Researcher: What surface does the binder cover on this target, a SpoIIAA-like protein from Flavobacteriaceae?

The target sequence is: MTSIQTDQNIVYTIAEGQLDDEDYNRIIPLLKEKIDNFGKVRWYFEMKDFTGWTFSAMWKDLKFDVKNRNNLERVAMVGDKTWEKQLTQLMKPFTEAEIKFYESEDREKARYWIKAITDEDQ

The starting binder is: DEIEEILEDLKEFDKSDLKKIISIFDGMFKIMVKGQIEDEEGEDNEEAYKKAKKAYKMAEKLVKKIKKKIKELEEEEQ

Predicted structure:
Amino acid sequence: MTSIQTDQNIVYTIAEGQLDDEDYNRIIPLLKEKIDNFGKVRWYFEMKDFTGWTFSAMWKDLKFDVKNRNNLERVAMVGDKTWEKQLTQLMKPFTEAEIKFYESEDREKARYWIKAITDEDQ
Amino acid sequence: DEIEEILEDLKEFDKSDLKKIISIFDGMFKIMVKGQIEDEEGEDNEEAYKKAKKAYKMAEKLVKKIKKKIKELEEEEQ
Repeated sequence: MTSIQTDQNIVYTIAEGQLDDEDYNRIIPLLKEKIDNFGKVRWYFEMKDFTGWTFSAMWKDLKFDVKNRNNLERVAMVGDKTWEKQLTQLMKPFTEAEIKFYESEDREKARYWIKAITDEDQ
Repeated sequence: DEIEEILEDLKEFDKSDLKKIISIFDGMFKIMVKGQIEDEEGEDNEEAYKKAKKAYKMAEKLVKKIKKKIKELEEEEQ
């Protein structure tokens, strides 16, 4: 299940439980719309009681990430589990996006960073 | 046919991208399988393991198909 909000060039997603095809059918069009309108998109992905993906959802995410690796500007991953952090580190060398992992206690730092101008990040 | 749909998607990727997909896919499944087993907190780890194993077998089929596609692309470059 996914809660989605957007703001300017940013898509905020909060994933709860397992993500499936219906979740990605809602997420991907919004990401593409931001790419079309702004050239690049920033993606905030919060994992709240998150158990992962179905096989087809994982494929949709992977396909999007690889196809649009040059159109992702920033990805903020927010979670509280070791494997969630490990997935974040796994993805870093496969994209030009700046990717950061934040623990759930630091979600406000993640929200600040996803909105910040790169030259002014503290 | 789910596999045929995935094979159609593979046509959109070059050899470099397909190699990245294999690396990411293998890493993601290893991390998620381990995490799901550890996250069950002493409940029925066997059921979680069964689901992960089925997904892993499907992933192996996909990786095999991707490797075949890579080989075909390499032969076309000669």

Modeller: It covers a largely hydrophobic face. One helical stretch of the target supplies Phe55, Met58, Trp59, Leu62 and Val66, edged by positively charged Lys63, Lys67 and Arg69. Another supplies Trp83, Leu87, Leu90 and Met91, and loops add Trp53 and Phe94. The binder's second helix lies across this face, flanked by its first and third. Every structure and effect described here comes from computational prediction, and none is measured.

Researcher: Is Lys20Val/Ile24Tyr, in the binder's second helix, likely to strengthen binding?

Modeller: No, it is probably neutral, so the starting design stays. Valine removes a positive charge near target Arg69 and still touches Phe94. Tyrosine keeps the isoleucine's contacts and adds target Val66, but contacts elsewhere with target Lys67 and Leu90 disappear, perhaps offsetting any benefit.

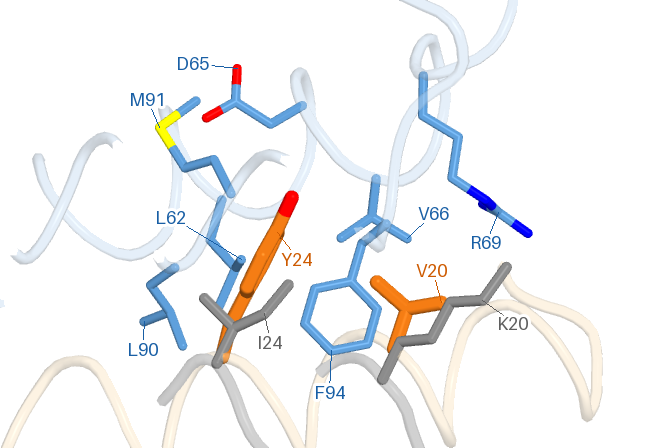
Ile24Tyr and Lys20Val near target Leu62, Val66, Arg69 and Phe94, with old side chains gray, new ones orange and target residues blue. Dashes in these pictures mark polar contacts in a single prediction; a bond that most other predictions lack is treated as absent in the text.

Researcher: Is complex formation favoured or disfavoured by Ile31Asn/Asp39Tyr, further along that helix?

Modeller: Disfavoured, the prediction says. Binder Ile31 rests against target Trp83, Gln86, Leu87 and Leu90, whereas asparagine only grazes Gln86 and Leu90. Tyr39 makes fuller contact with target Lys81 than the aspartate does. Putting a polar amide on a greasy patch is the likelier cost, though the replacements are not separated.

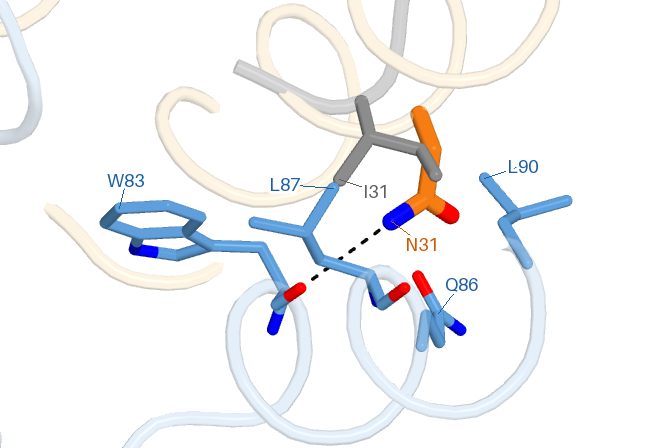
Ile31Asn beside target Trp83, Gln86, Leu87 and Leu90.

Researcher: Is the Lys20Ile/Phe25Met mutant a stronger or weaker binder than the starting design?

Modeller: Stronger, as modelled, and it becomes the best design so far. Isoleucine lies against target Arg69 and Phe94, where lysine brings two positive charges together. Met25, also in the second helix, keeps target Leu62 but gives up the ring's contacts with Met58 and Trp59. Relief of repulsion may help, but the Val20 mutant also removes that charge without a gain, so neither replacement can take sole credit.

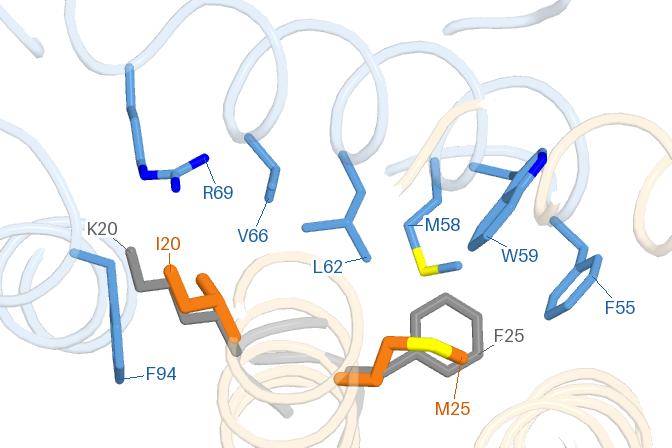
Phe25Met and Lys20Ile with target Met58, Trp59, Leu62, Arg69 and Phe94.

Researcher: With those carried forward, is Met32Tyr likely to strengthen binding?

Modeller: No, probably neutral, and it is not kept. In the second helix, methionine touches target Trp53, Trp83 and Leu87. Tyrosine loses Leu87, adds Gly52 and Met58, and hydrogen bonds to the backbone of target Thr51 and Trp53. Those bonds may only repay the cost of taking polar groups out of water.

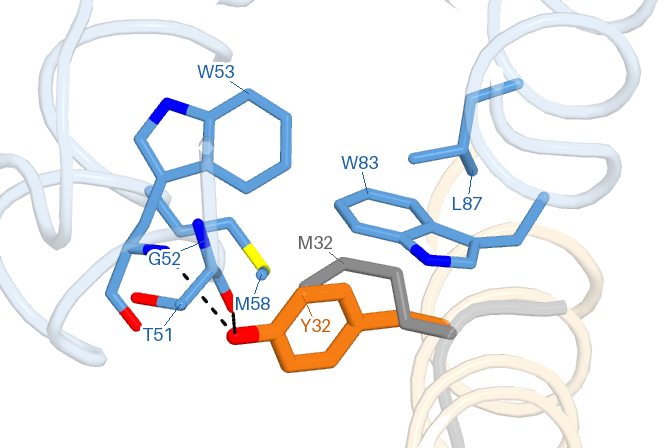
Met32Tyr among target Thr51, Trp53, Met58, Trp83 and Leu87.

Researcher: Does Lys34Asn, in the same helix, favour or disfavour the complex?

Modeller: Neither; predicted formation is unaffected. Neither side chain makes lasting contact with the target, which probably explains the tolerance. Nearby, binder Met32 loses target Trp53 and Leu87, and binder Gln36 loses its hydrogen bond to the target's Thr51 backbone, at no apparent cost.

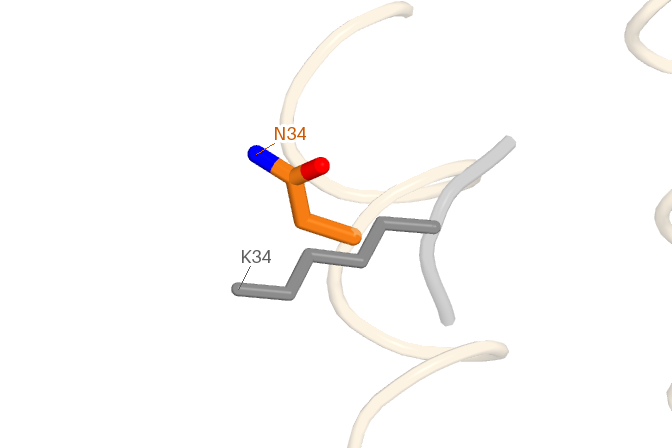
Lys34Asn, with no target residue close enough to be drawn.

Researcher: Is the Gln36Tyr mutant stronger or weaker than the best design so far?

Modeller: Neither, it is predicted to be about on par. Tyrosine gives up that second-helix hydrogen bond to target Thr51 and finds no stable partner. The bond therefore seems to contribute little, as is common where water competes.

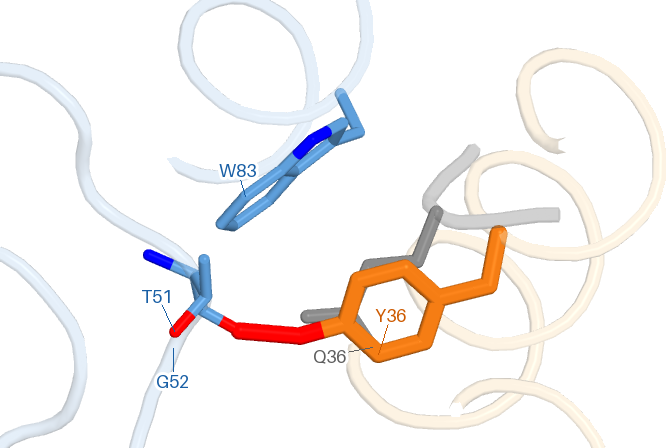
Gln36Tyr near target Thr51, Gly52 and Trp83.

Researcher: Is Asp17Glu/Ile24Leu, both in the second helix, likely to strengthen binding?

Modeller: No, probably neutral. The longer glutamate keeps target Val66 and the salt bridge to Arg69, and adds a bridge to Lys67. Leucine keeps target Leu62, Met91 and Phe94 and adds Leu90. Both preserve the original chemistry, which may matter more than the extra contacts.

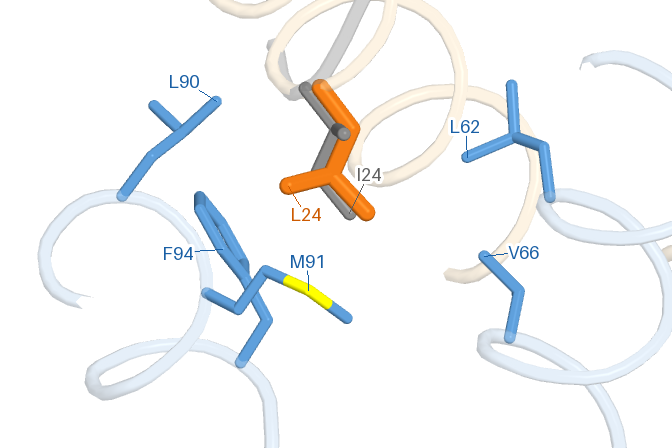
Ile24Leu among target Leu62, Val66, Leu90, Met91 and Phe94.

Researcher: Is complex formation favoured or disfavoured by Phe13Ser, in the loop after the binder's first helix?

Modeller: Neither, according to the model. The phenyl ring lies on target Lys63, Val66 and Lys67, while serine merely brushes Trp59 and Lys63. New contacts may compensate: binder Leu18 reaches target Trp59, binder Ile21 reaches Lys63, and binder Met25 reaches target Met58.

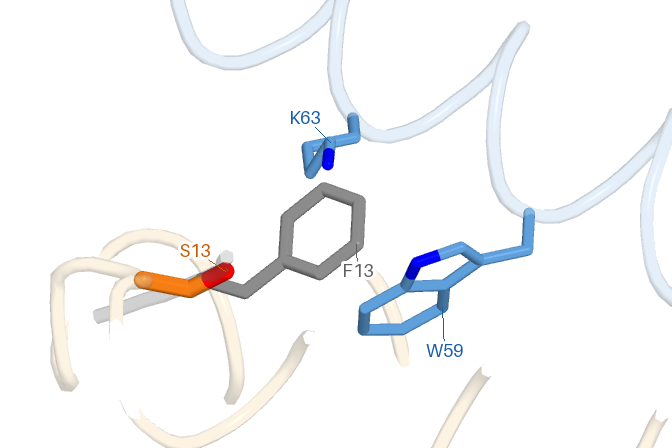
Phe13Ser near target Trp59 and Lys63, with the old binder laid onto the new pose.

Researcher: Is the Met28Ile/Met32Tyr mutant a stronger or weaker binder?

Modeller: Its predicted binding is about level with the best design so far. In mid-interface, Ile28 keeps the methionine's contacts with target Met58 and Leu87 and adds Leu90. Tyr32 retains target Trp83 but trades packing on Trp53 and Leu87 for Gly52 and a hydrogen bond to the Thr51 backbone. These look like even exchanges.

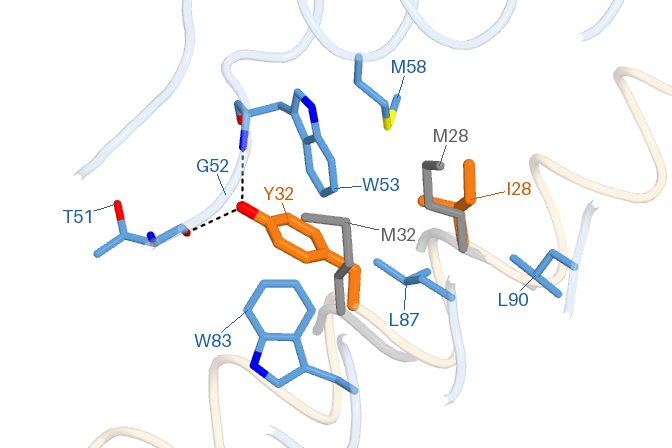
Met32Tyr and Met28Ile with target Thr51, Gly52, Met58, Trp83, Leu87 and Leu90.

Researcher: Is Ala55Asp, in the binder's third helix, likely to strengthen binding?

Modeller: Yes, likely, and this mutant is now the best design so far. Alanine has no consistent target contact, but aspartate reaches target Phe55, and binder Lys51 gains a hydrogen bond to the backbone of target Trp53. A carboxylate is no obvious partner for a phenyl ring, so the benefit may be indirect. Sitting one turn from Lys51, it could help position that lysine.

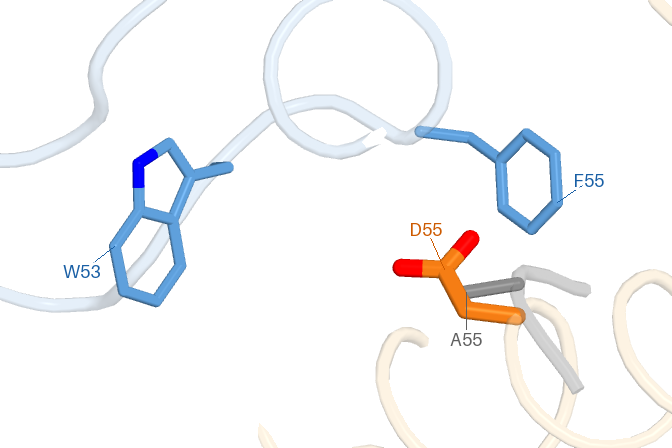
Ala55Asp beside target Trp53 and Phe55.

Researcher: With that added, does Ile6Tyr/Phe29Leu favour or disfavour the complex?

Modeller: Neither; the computed outcome is about the same. Tyr6, in the first helix, covers target Phe55 and Trp59 as isoleucine does. Leu29, in the second, loses the ring's contact with target Phe55 and scarcely reaches Met58. Either both are tolerated or one offsets the other.

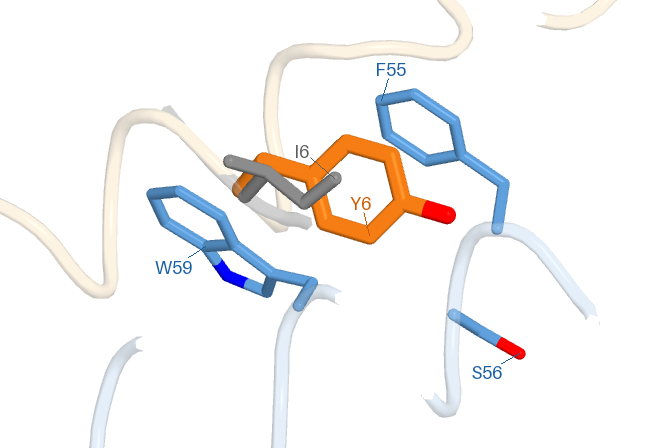
Ile6Tyr beside target Phe55, Ser56 and Trp59.

Researcher: Is Ala59Ser/Leu62Val, in the third helix, stronger or weaker than the best design so far?

Modeller: Stronger in the prediction, so both replacements are carried forward. Serine, like alanine, only skims target Phe55. Binder Leu62 also hardly reaches that ring by this stage, whereas valine sits against it. The shorter branched side chain may allow a snugger fit, though the serine's share is unknown.

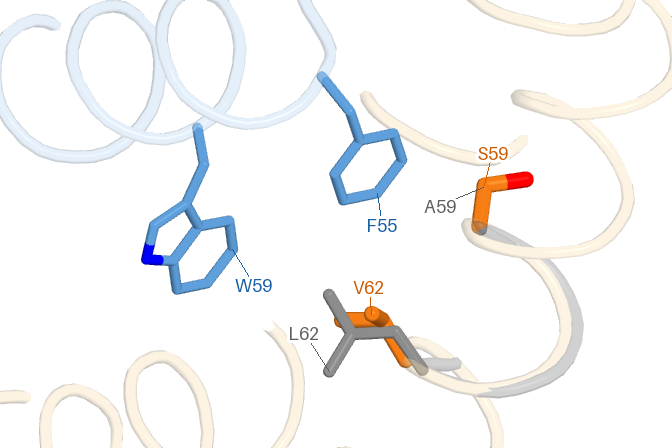
Leu62Val and Ala59Ser near target Phe55 and Trp59.

Researcher: Is Phe13His/Gly27Leu likely to strengthen binding?

Modeller: No, it probably weakens it greatly. In the loop, histidine keeps target Lys63 but loses Lys67. In the second helix, leucine presses on target Leu90, which glycine only just approaches. Since serine is tolerated at binder position 13 in an earlier design, I suspect that bulk at 27 keeps the helix from seating well.

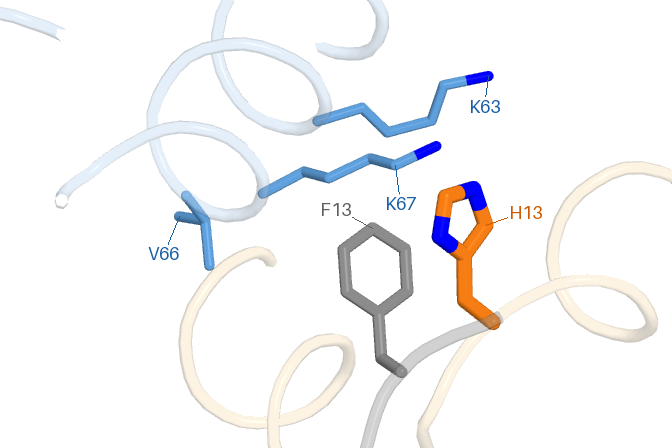
Phe13His near target Lys63, Val66 and Lys67.

Researcher: Is complex formation favoured or disfavoured by Ile21Ala/Met28Ala, in the second helix?

Modeller: Neither, as computed. Ile21 touches target Trp59 and Val66, and Met28 touches target Met58 and Leu87, while the alanines make only glancing contacts. Binder Glu5 and Glu12 gain salt bridges to target Lys60 and Lys63 respectively, and binder Phe13 reaches Trp59. These may compensate for the lost hydrophobic surface.

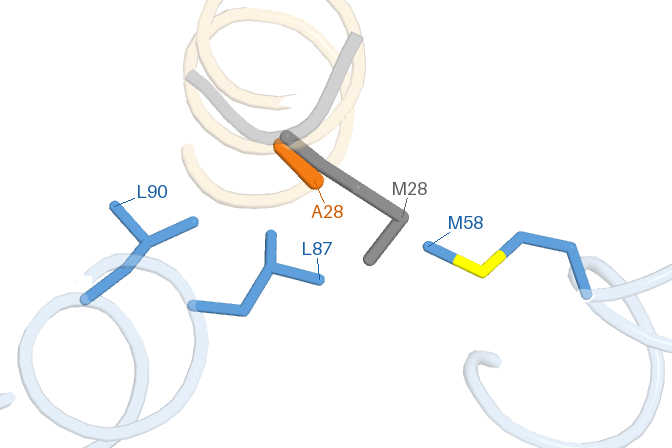
Met28Ala near target Met58, Leu87 and Leu90.

Researcher: Is the Glu12Asp/Ile21Leu mutant a stronger or weaker binder?

Modeller: Neither, it is expected to match the best design so far. At the end of the first helix, position 12 hydrogen bonds to target Lys67 through its backbone, which either acid can do. Leu21 keeps target Trp59 and Val66 and adds Leu62, which binder Ile24 loses, so the packing seems merely redistributed.

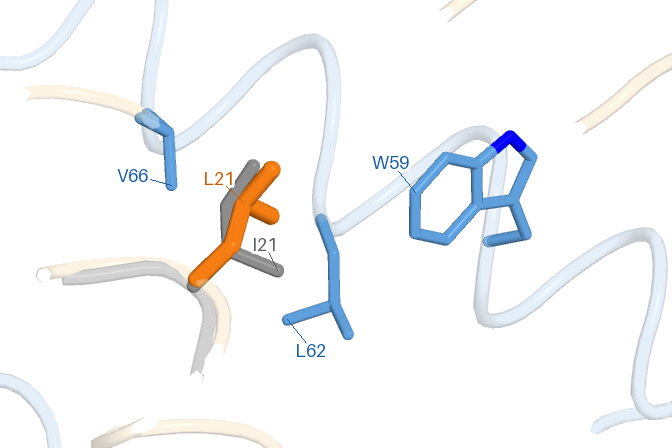
Ile21Leu beside target Trp59, Leu62 and Val66.

Researcher: Is Met32Tyr likely to strengthen binding now that the third helix has changed?

Modeller: No, probably neutral again. Tyrosine swaps target Leu87 for Gly52 and Met58 and hydrogen bonds to the Trp53 backbone. Binder Gln36 and Asp39 also gain hydrogen bonds, to the target's Thr51 backbone and Trp83 respectively. Extra polar contacts at this edge seem to earn little.

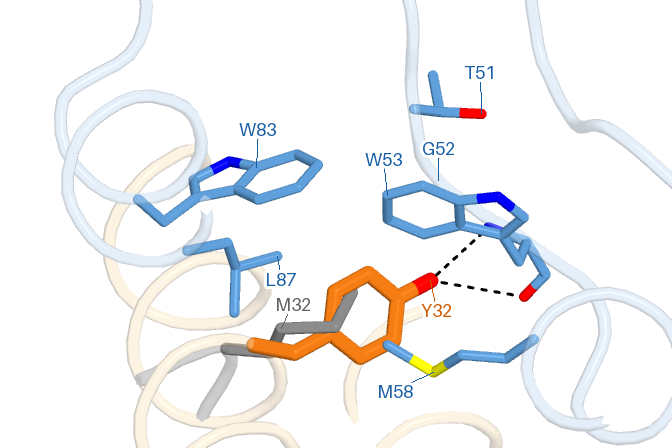
Met32Tyr among target Gly52, Trp53, Met58, Trp83 and Leu87.

Researcher: Does Met25Leu/Asp55His favour or disfavour the complex?

Modeller: It is predicted to disfavour it. Leu25 keeps target Leu62 and adds Met58. His55 keeps target Phe55, hydrogen bonds to its backbone and adds Thr54, but binder Lys51 loses its bond to target Trp53. That loss fits the idea that aspartate positions the lysine, although leucine may also suit its site less well than flexible methionine.

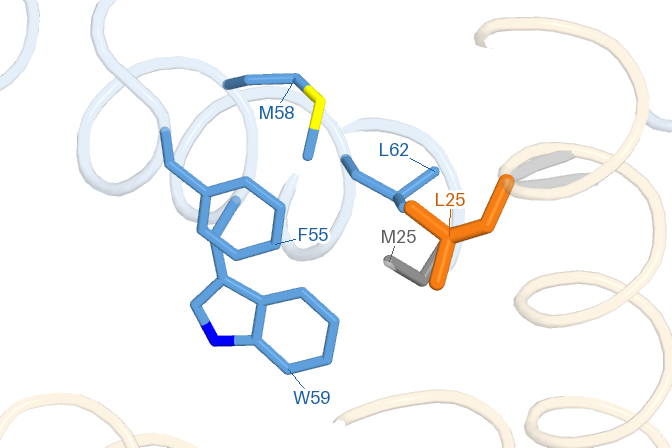
Met25Leu among target Phe55, Met58, Trp59 and Leu62.

Researcher: Is the Phe13Val/Gly27Tyr mutant stronger or weaker than the best design so far?

Modeller: Much weaker, by prediction. Valine keeps target Lys63 and exchanges Lys67 for Trp59, while tyrosine lies on target Leu90 where glycine has hardly any contact. Binder Asp9, Ile20 and Ser23 lose packing on target Trp59, Arg69 and Phe94 respectively, despite some gains elsewhere. Crowding at 27 is again my inference, but both mutants that enlarge it also change position 13.

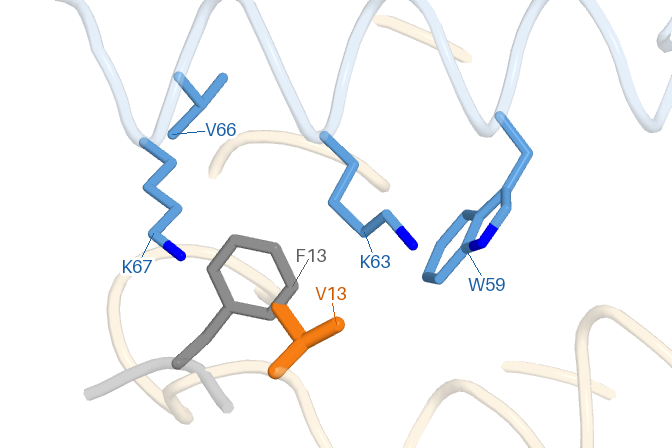
Phe13Val near target Trp59, Lys63, Val66 and Lys67.

Researcher: Which design is best overall?

Modeller: The one carrying Lys20Ile/Phe25Met/Ala55Asp/Ala59Ser/Leu62Val. It is predicted to bind far better than the starting design, with a confidently modelled interface.

Its sequence is: DEIEEILEDLKEFDKSDLKIIISIMDGMFKIMVKGQIEDEEGEDNEEAYKKAKKDYKMSEKVVKKIKKKIKELEEEEQ

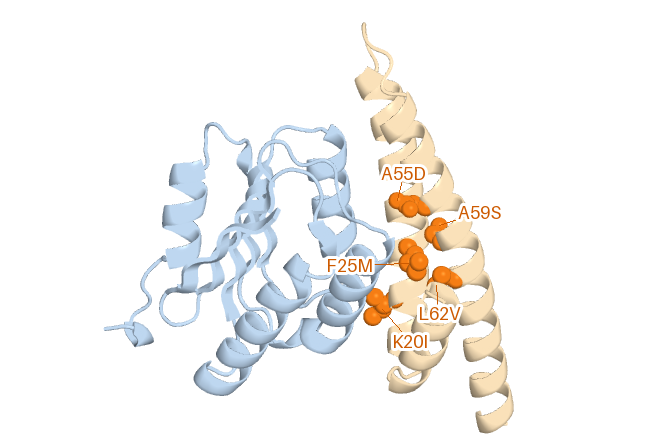
The whole final complex, with the target pale blue, the binder pale orange and side chains that differ from the start as orange spheres.

Researcher: What does this target want from a binder?

Modeller: The predictions favour a hydrophobic stripe along the binder's second helix: Ile20 and Ile24 by target Phe94, Met25 on target Leu62, and Ile31 on target Trp83, Leu87 and Leu90. Binder positions 21, 28 and 32 extend the stripe but tolerate changes in size. Binder Ile6 and Leu10 cover target Trp59, and acids at binder positions 9 and 17 pair with target Lys63 and Arg69. In the third helix, the predictions favour Asp55 and compact Val62, accompanied by Ser59, around target Phe55, with binder Lys51 bonded to the target's Trp53 backbone.

They argue against a positive charge at binder position 20, a polar residue at 31, histidine at 55 and, above all, bulk in place of Gly27, though each warning rests on paired replacements. Adding contacts alone does not reliably improve predicted binding; a close fit with compatible chemistry seems to matter more.